The target is the Transposase IS110-like N-terminal domain-containing protein from Hyphomicrobiales.

Target sequence: MDYYAGIDVSLELSSVCVIDATGQIVREAKVASEPEALIAFLTELELPLTRIGLEAGPLSQWLYAGLAKAGYDVVLLETRHVKAALSAMIVKTDRRDARGIAHLLRMGWLRGDNQGEIQRQSG

Starting minibinder sequence: QNFFLFFSSDKVFLSFIEEVKEDQEMFIKFMRKLLRHPGGKEFLEQIIDQYYSMKEKGLIDPKVDEIFESVIKKVMKELEEEAQ

In silico complex, binder last:
């Protein structure tokens, strides 16, 4: 089963929401905004994470690098694109809501083919 | 048009540092956090290097330049004082 994690990054604590392929929330937590803390939390879940999404921000690049180095399929999301995508999905959200980010990933707004390609429609 | 944010472009970096105009204190706290973490220190060095590279290219708005330099100087001065 596919699982998706949305991370709403703040300076001290990040909100993490993990959903399954049906959109059911399987875990929510606040985790220290450091690569090691996020990796430990995600590892503890023992779930096959299909994709992790972070909204762009001051720490997001650092956290992204750590998660990617640990082997996770992680993407940075531009704030205006997240807001627009959430509005189109008619999802109850704050645009920085970890739940909303997880649903964007689940619904394939950022998912490519089976190869995990994410960014371009053409080239 | 991409619905996704591509990481590691000059445009992405500019979006990141332009936020310094809106919250200098957040950037000071951010840099302090990075300096206290071994992996964070390396990341901060990359940020500073990319900032000066783009400044040489004339890509930094003068207001952002002024504020970001002030933040860097404040953080570096605080570190120097702690080392004394």
């Amino acid at each position: 089963m596919d699982y998706y994690a949305g991370i709403d990054v703040s300076l001290e604590l990040s909100s993490v929401c993990v959903i399954d392929a049906t959109g059911q929330i399987v875990r929510e937590a606040k985790v220290a905004s450091e690569p090691e803390a996020l990796i430990a939390f995600l590892t503890e879940l023992e779930l096959p994470l299909t994709r992790i999404g972070l909204e762009a921000g001051p720490l997001s690049q650092w956290l992204y690098a750590g998660l990617a180095k640990a082997g996770y399929d992680v993407v940075l999301l531009e704030t205006r694109h997240v807001k627009a995508a959430l509005s189109a999905m008619i999802v109850k959200t704050d645009r920085r809501d970890a739940r909303g980010i997880a649903h964007l990933l689940r619904m394939g707004w950022l998912r490519g083919d089976n190869q995990g390609e994410i960014q371009r429609q053409s080239g | 048009q991409n619905f996704f944010l591509f990481f590691s472009s000059d445009k992405v970096f500019l979006s990141f540092i332009e936020e310094v105009k809106e919250d200098q204190e957040m950037f000071i706290k951010f840099m302090r956090k990075l300096l206290r973490h071994p992996g964070g220190k390396e990341f901060l060095e990359q940020i500073i290097d990319q900032y000066y590279s783009m400044k040489e290219k004339g890509l930094i708005d003068p207001k952002v330049d002024e504020i970001f330099e002030s933040v860097i100087k404040k953080v570096m001065k605080e570190l120097e004082e702690e080392a004394q």

Every structure and every effect on binding described here comes from computation, not from an experiment.

Each candidate is made from, and compared with, the best design so far, initially the starting binder. Its Lys33, in helix 2, lies against target Ser33 and Leu59 and forms a salt bridge with target Glu34. Would you expect K33R to destabilise the complex?

Result: Yes, the complex is likely destabilised. The candidate cannot be placed reliably on the target. Arginine keeps the positive charge, so the size and shape of lysine's tip may matter too.

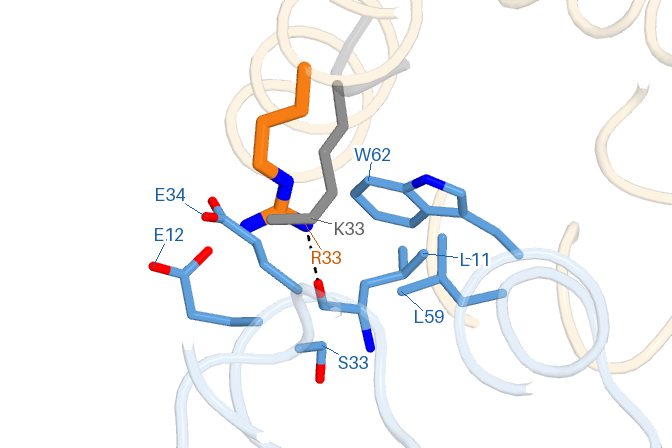
K33R near target Ser33, Glu34 and Leu59, with the old side chain gray, the new one orange and target residues blue. Only one of the repeated predictions is pictured each time, with dashes for its possible hydrogen bonds; a bond that most other predictions lack is treated as absent in the text.

Binder Gln1, at the chain's start, has no lasting target contact, while Phe43 in helix 3 rests on target Gln61 and Trp62. Does Q1G+F43L reduce predicted affinity?

Result: Yes, it reduces it, and the binding position becomes uncertain. Losing an aromatic ring beside Trp62 is a plausible cause, though the two replacements are not separated.

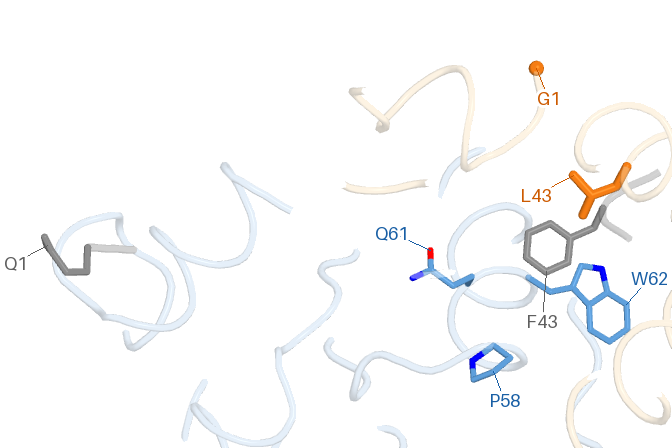
F43L and Q1G, with target Pro58, Gln61 and Trp62.

Binder Lys33 offers a hydrocarbon stem to target Leu59 and a charge to target Glu34. In plain terms, does K33V help or harm predicted binding?

Result: It harms it, leaving no dependable model of the complex. Short, branched valine probably supplies neither the reach nor the charge this site uses.

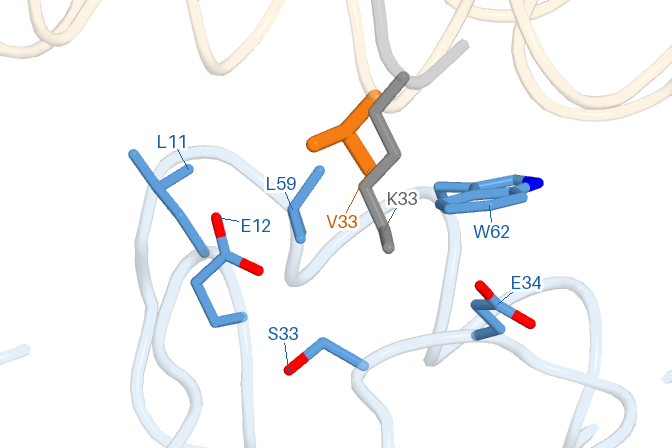
K33V, with target Ser33, Glu34 and Leu59.

Binder Phe6, in the opening loop, makes no consistent contact with the target. If I may ask, does F6Y reduce the binder's predicted hold?

Result: No, the hold is about the same, and the replacement is not kept. The binder shifts and Tyr6 meets target Ala65, but a new contact need not mean a better interface.

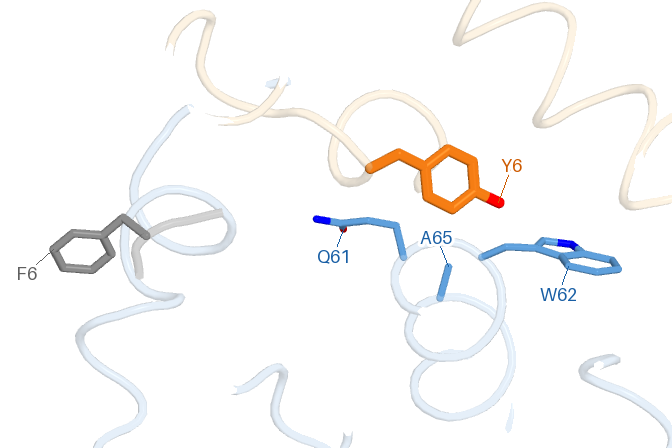
F6Y near target Gln61, Trp62 and Ala65, with the old binder laid onto the new pose.

Binder Phe43 sits against Gln61 and Trp62 on a target helix. Could F43W give a tighter hold?

Result: No, a looser hold is predicted, with the binder's placement in doubt. Tryptophan is also aromatic, but its double ring may not fit where phenylalanine does.

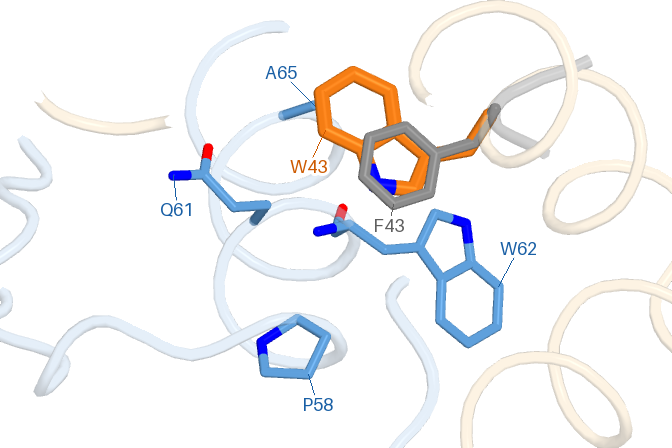
F43W, with target Pro58, Gln61, Trp62 and Ala65.

Binder Phe4, in the opening loop, has no regular partner. Lys33 contacts target Ser33, Glu34 and Leu59, and Phe43 contacts target Gln61 and Trp62. Does binding survive F4H+K33Q+F43V intact?

Result: No, it is predicted to weaken, and no convincing arrangement emerges. A salt bridge and an aromatic contact are removed together, so the blame cannot be assigned to one replacement.

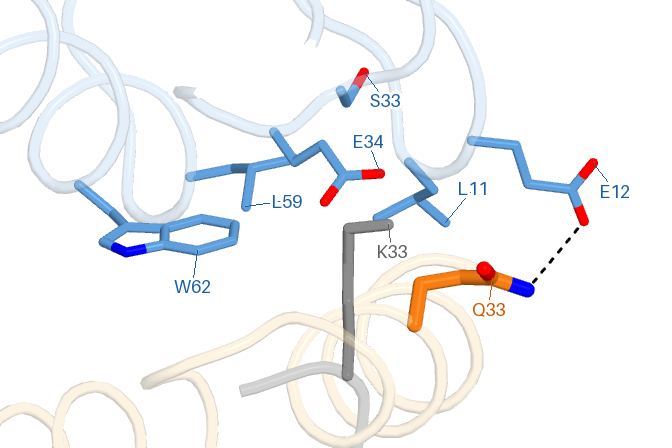
K33Q, with target Ser33, Glu34 and Leu59.

Binder Ser8, in the opening loop, has no settled target contact, and Gly39 in helix 3 only grazes target Trp62. Would you expect S8K+G39T to destabilise the complex?

Result: No, the complex is likely stabilised, and this becomes the best design so far. The binder repositions, and Thr39 makes hydrogen bonds with Trp62, including through backbone. Lys8 finds no steady partner. Threonine's small polar side chain thus looks the likelier contributor, though neither replacement is tried alone.

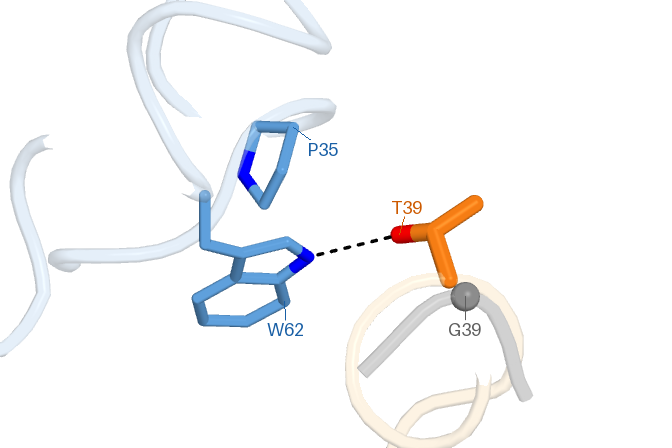
G39T, with target Pro35 and Trp62.

Binder Phe3, in the opening loop, brushes target Tyr64. His37, in the loop after helix 2, lies against target Glu34 and Trp62 and hydrogen-bonds to Glu36. Does F3P+H37T reduce predicted affinity?

Result: Yes, it reduces it, and the modelled complex is unreliable. Threonine may be too short to combine packing and hydrogen bonding as histidine does, although proline's rigidity could also contribute.

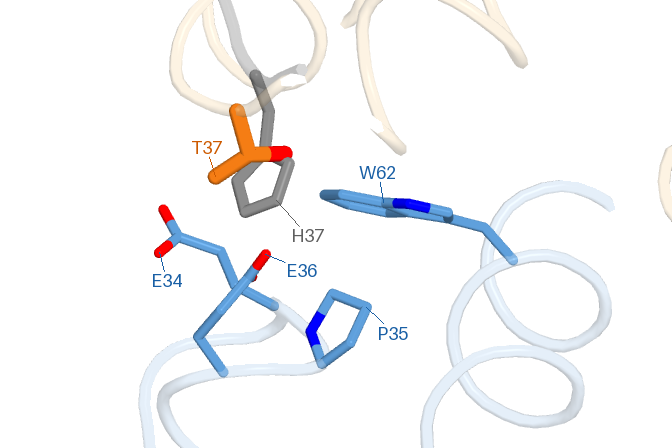
H37T, with target Glu34, Pro35, Glu36 and Trp62.

Binder Leu5, in the opening loop, lacks a stable target contact, and Gly40 in helix 3 lightly touches target Trp62. Put plainly, does L5F+G40E help or harm predicted binding?

Result: It harms it greatly, with no trustworthy placement. Glutamate puts bulk and charge where glycine leaves room beside Trp62, which could explain the loss, but L5F is not ruled out.

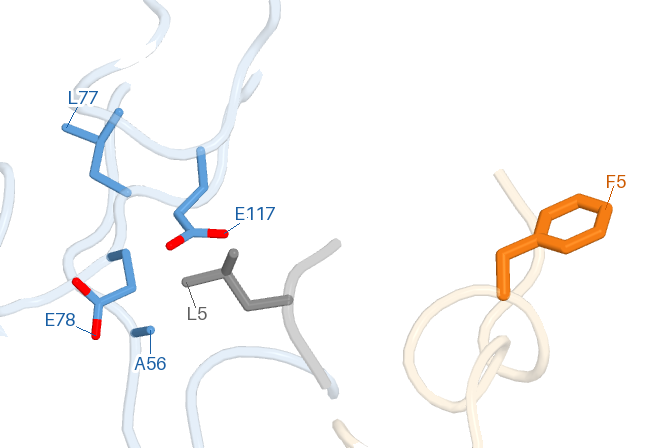
L5F near target Ala56, Leu77, Glu78 and Glu117, with the candidate laid onto the earlier design's pose.

Binder Leu34, in helix 2, leans on target Trp62. May I ask whether L34P reduces the predicted hold?

Result: Yes, the hold is greatly reduced, and the binding position is unresolved. Proline lacks both leucine's hydrophobic reach and the backbone NH that helices use for hydrogen bonding. It probably distorts the helix that also carries binder Phe30 and Lys33.

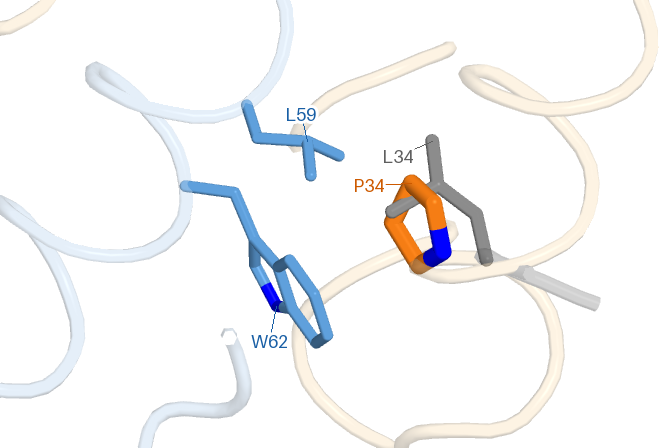
L34P, with target Leu59 and Trp62.

In the best design so far, Lys33 touches target Leu11, Ser33 and Leu59, hydrogen-bonds to the Leu11 backbone, and forms salt bridges with target Glu12 and Glu34. Could K33L give a tighter hold?

Result: No, the predicted hold is looser, and the model cannot settle on a placement. Leucine offers hydrocarbon but no polar tip. Taken with arginine and valine, this suggests that the site needs lysine's slender shape and its charge together.

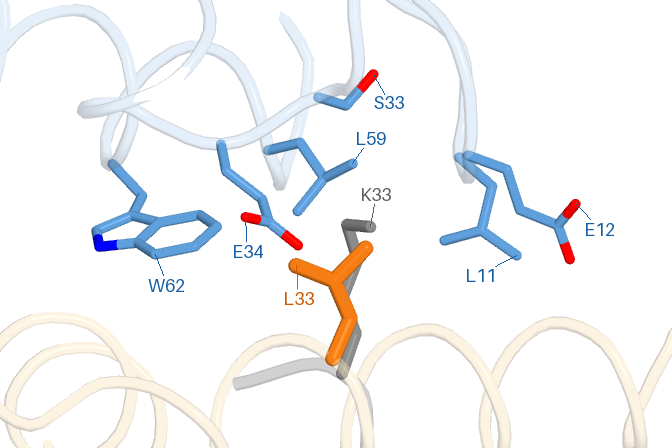
K33L, with target Leu11, Glu12, Ser33, Glu34 and Leu59.

Binder Phe3 skims target Tyr64, while its loop neighbour Phe4 has no persistent contact. Does binding survive F3M+F4R intact?

Result: Yes, predicted binding is essentially intact, and the best design so far stays. Neither new residue engages the target steadily, though the binder moves and its Leu5 reaches target Tyr64. These two rings appear dispensable.

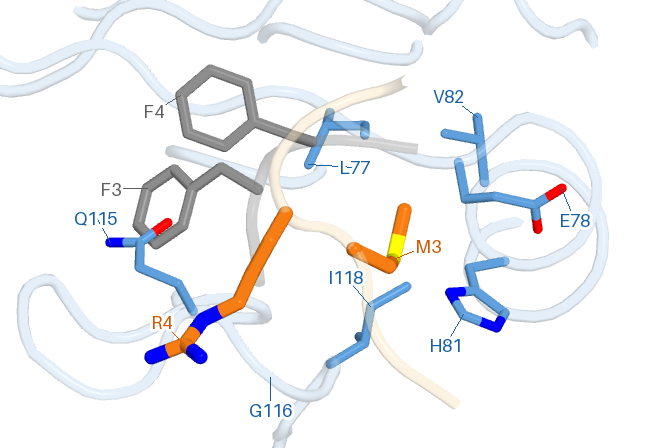
F3M and F4R near target Leu77, Glu78, His81 and Val82, with the old binder laid onto the new pose.

Binder Phe6 now has only a glancing contact with target Gln61. Would you expect F6M to destabilise the complex?

Result: No, stability likely stays about the same, so the replacement is set aside. In a shifted arrangement, Met6 lies on target Pro58 and Gln61, binder Phe3 meets target Ala65, and binder Lys33 hydrogen-bonds to the backbone of target Ser33. The contacts do not explain why these additions bring no gain.

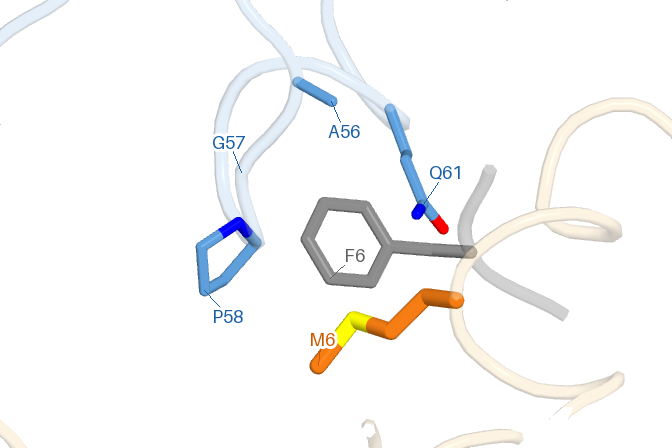
F6M, with target Ala56, Gly57, Pro58 and Gln61.

Binder Phe4 has no fixed partner on the target. Does F4K reduce predicted affinity?

Result: No, it leaves it much as it is, and the candidate is not carried forward. Lys4 is likewise unengaged, while the binder adjusts and its Phe6 settles on target Gln61. Position 4 probably tolerates a charge because it lies outside the main interface.

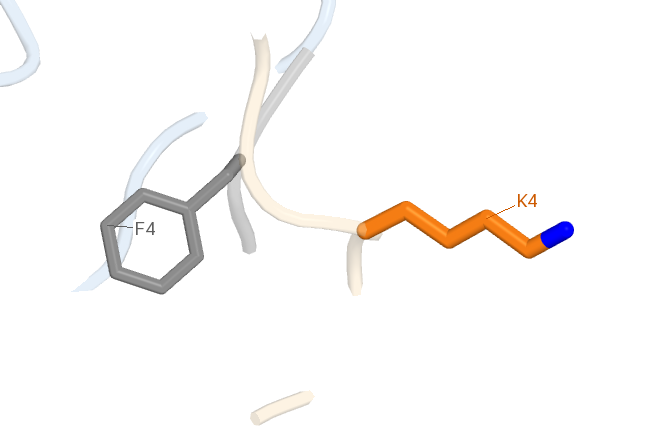
F4K, with the old binder laid onto the new pose and no target residue close enough to draw.

Binder Phe3 and Gly40 just reach target Tyr64 and Trp62, respectively, while Phe43 lies against target Gln61 and Trp62. Simply put, does F3W+G40A+F43L help or harm predicted binding?

Result: It harms it, and the binder's position is doubtful. Every candidate lacking Phe43 has fared worse, which makes F43L a suspect, but added bulk at position 3 or 40 may matter too.

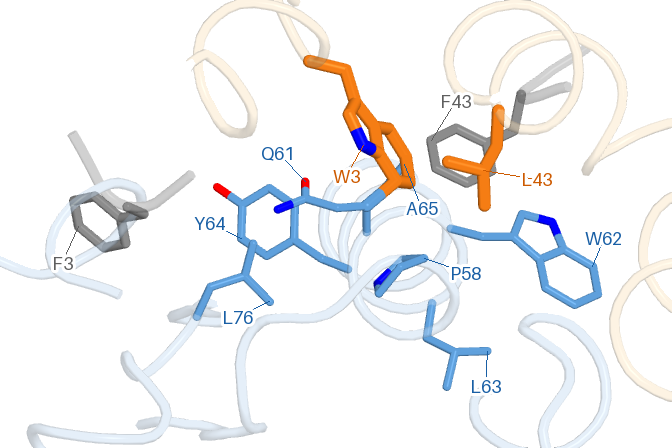
F43L and F3W, with target Gln61, Trp62, Tyr64 and Ala65.

Binder Phe16, in helix 1, rests on Pro58 in a target loop. If you don't mind my asking, does F16Y reduce the predicted hold?

Result: No, the hold becomes much firmer, making this the best design so far. Tyr16 keeps the ring contact and adds a hydrogen bond to the Pro58 backbone, while binder Phe27 also closes onto Pro58. The added hydroxyl probably satisfies an available backbone carbonyl without sacrificing packing.

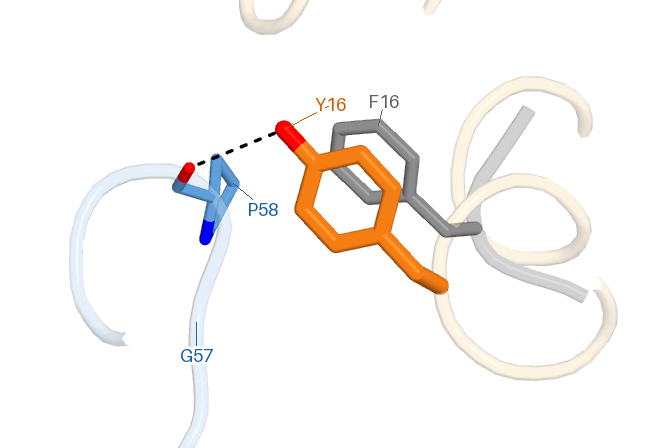
F16Y, with target Gly57 and Pro58.

Neither binder Leu5, in the opening loop, nor Phe13, in helix 1, touches the target consistently. Could L5N+F13A give a tighter hold?

Result: No, a looser hold is predicted. The new residues remain out of steady contact, but binder Phe7 loses target Gln61 and binder Phe27 loses target Pro58. One or both of the original hydrophobic side chains may support the binder's shape from behind the interface.

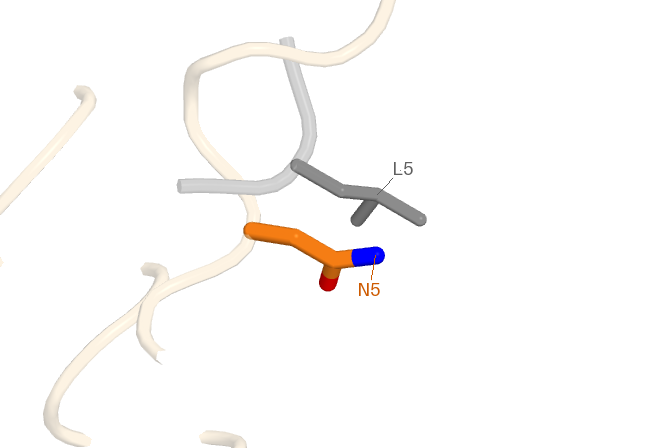
L5N, with no target residue close enough to draw.

Binder Phe4 now grazes target Lys69, Phe6 lies on target Trp62 and Ala65, and Val12 in helix 1 brushes target Gln61. Does binding survive F4Y+F6Y+V12E intact?

Result: Yes, and it is predicted to improve, so all three replacements enter the best design so far. Tyr4 has no steady contact, Tyr6 extends its packing to target Gln61, and binder Glu12 hydrogen-bonds to that same residue. A carboxylate suits glutamine's amide, and F6Y alone made little difference in an earlier design. This points toward V12E without isolating it.

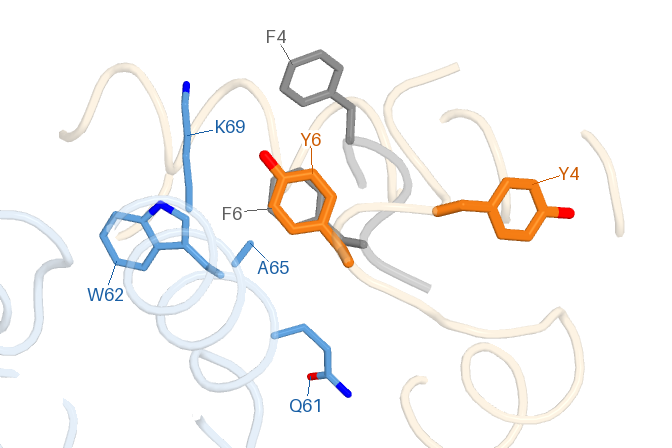
F6Y and F4Y, with target Gln61, Trp62, Ala65 and Lys69.

Binder Met26 in helix 2, which initially touched target Pro58, now has no lasting target contact, and neither does Lys73 in helix 4. Would you expect M26F+K73A to destabilise the complex?

Result: Yes, the complex is likely destabilised by a large margin. The binder shifts: Phe26 reaches target Leu11, Tyr16 meets target Gly57, and Lys33 hydrogen-bonds to the backbone of target Ser33. However, binder Tyr6 leaves target Trp62, binder Phe27 leaves target Pro58, and binder Glu12 loses its bond to target Gln61. The larger ring may pull the binder away from better contacts, though K73A could share responsibility.

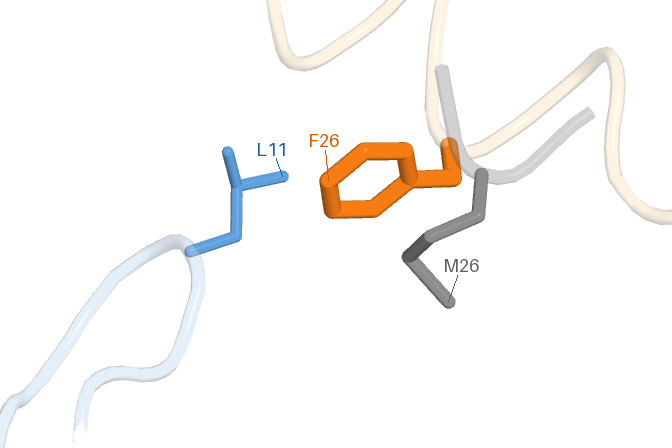
M26F, with target Leu11.

The best design overall carries F4Y+F6Y+S8K+V12E+F16Y+G39T. It is predicted to bind far better than the starting binder, and its interface is modelled with confidence.

Final sequence: QNFYLYFKSDKEFLSYIEEVKEDQEMFIKFMRKLLRHPTGKEFLEQIIDQYYSMKEKGLIDPKVDEIFESVIKKVMKELEEEAQ

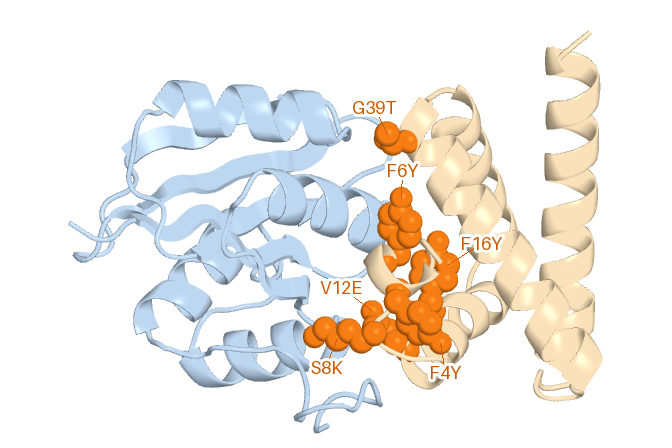
The whole final complex, with the target pale blue, the binder pale orange and side chains that differ from the start as orange spheres.

For this target, the predictions favor hydrophobic packing across Pro58, Leu59, Gln61 and Trp62, supported by well-placed polar groups. Binder Tyr16, Phe27 and Phe30 surround target Pro58, and tyrosine at position 16, with its bond to the target backbone, gives the clearest single gain. Binder Leu34 covers target Leu59 and Trp62. Binder Tyr6, Phe7 and Phe43 gather at target Gln61, with Tyr6 and Phe43 also covering Trp62.

Around that patch, they favor lysine at binder position 33, between target Leu11, Glu12 and Leu59, with binder Lys29 and Phe30 also against Leu11. Binder His37 supplies a ring beside target Trp62 and a hydrogen bond to target Glu36. Small polar Thr39 bonds to target Trp62, and acidic binder Glu12 to target Gln61, although both arrive alongside other replacements. Binder positions 3 and 4 allow some variety.

The predictions argue against replacing binder Lys33, even with arginine, exchanging Phe43 for tryptophan, or putting proline at position 34. With less certainty, because the replacements come in groups, they also discourage smaller residues at 37 and 43, any side chain at 40, a ring at 26, and stripping the hydrophobic side chains from 5 and 13.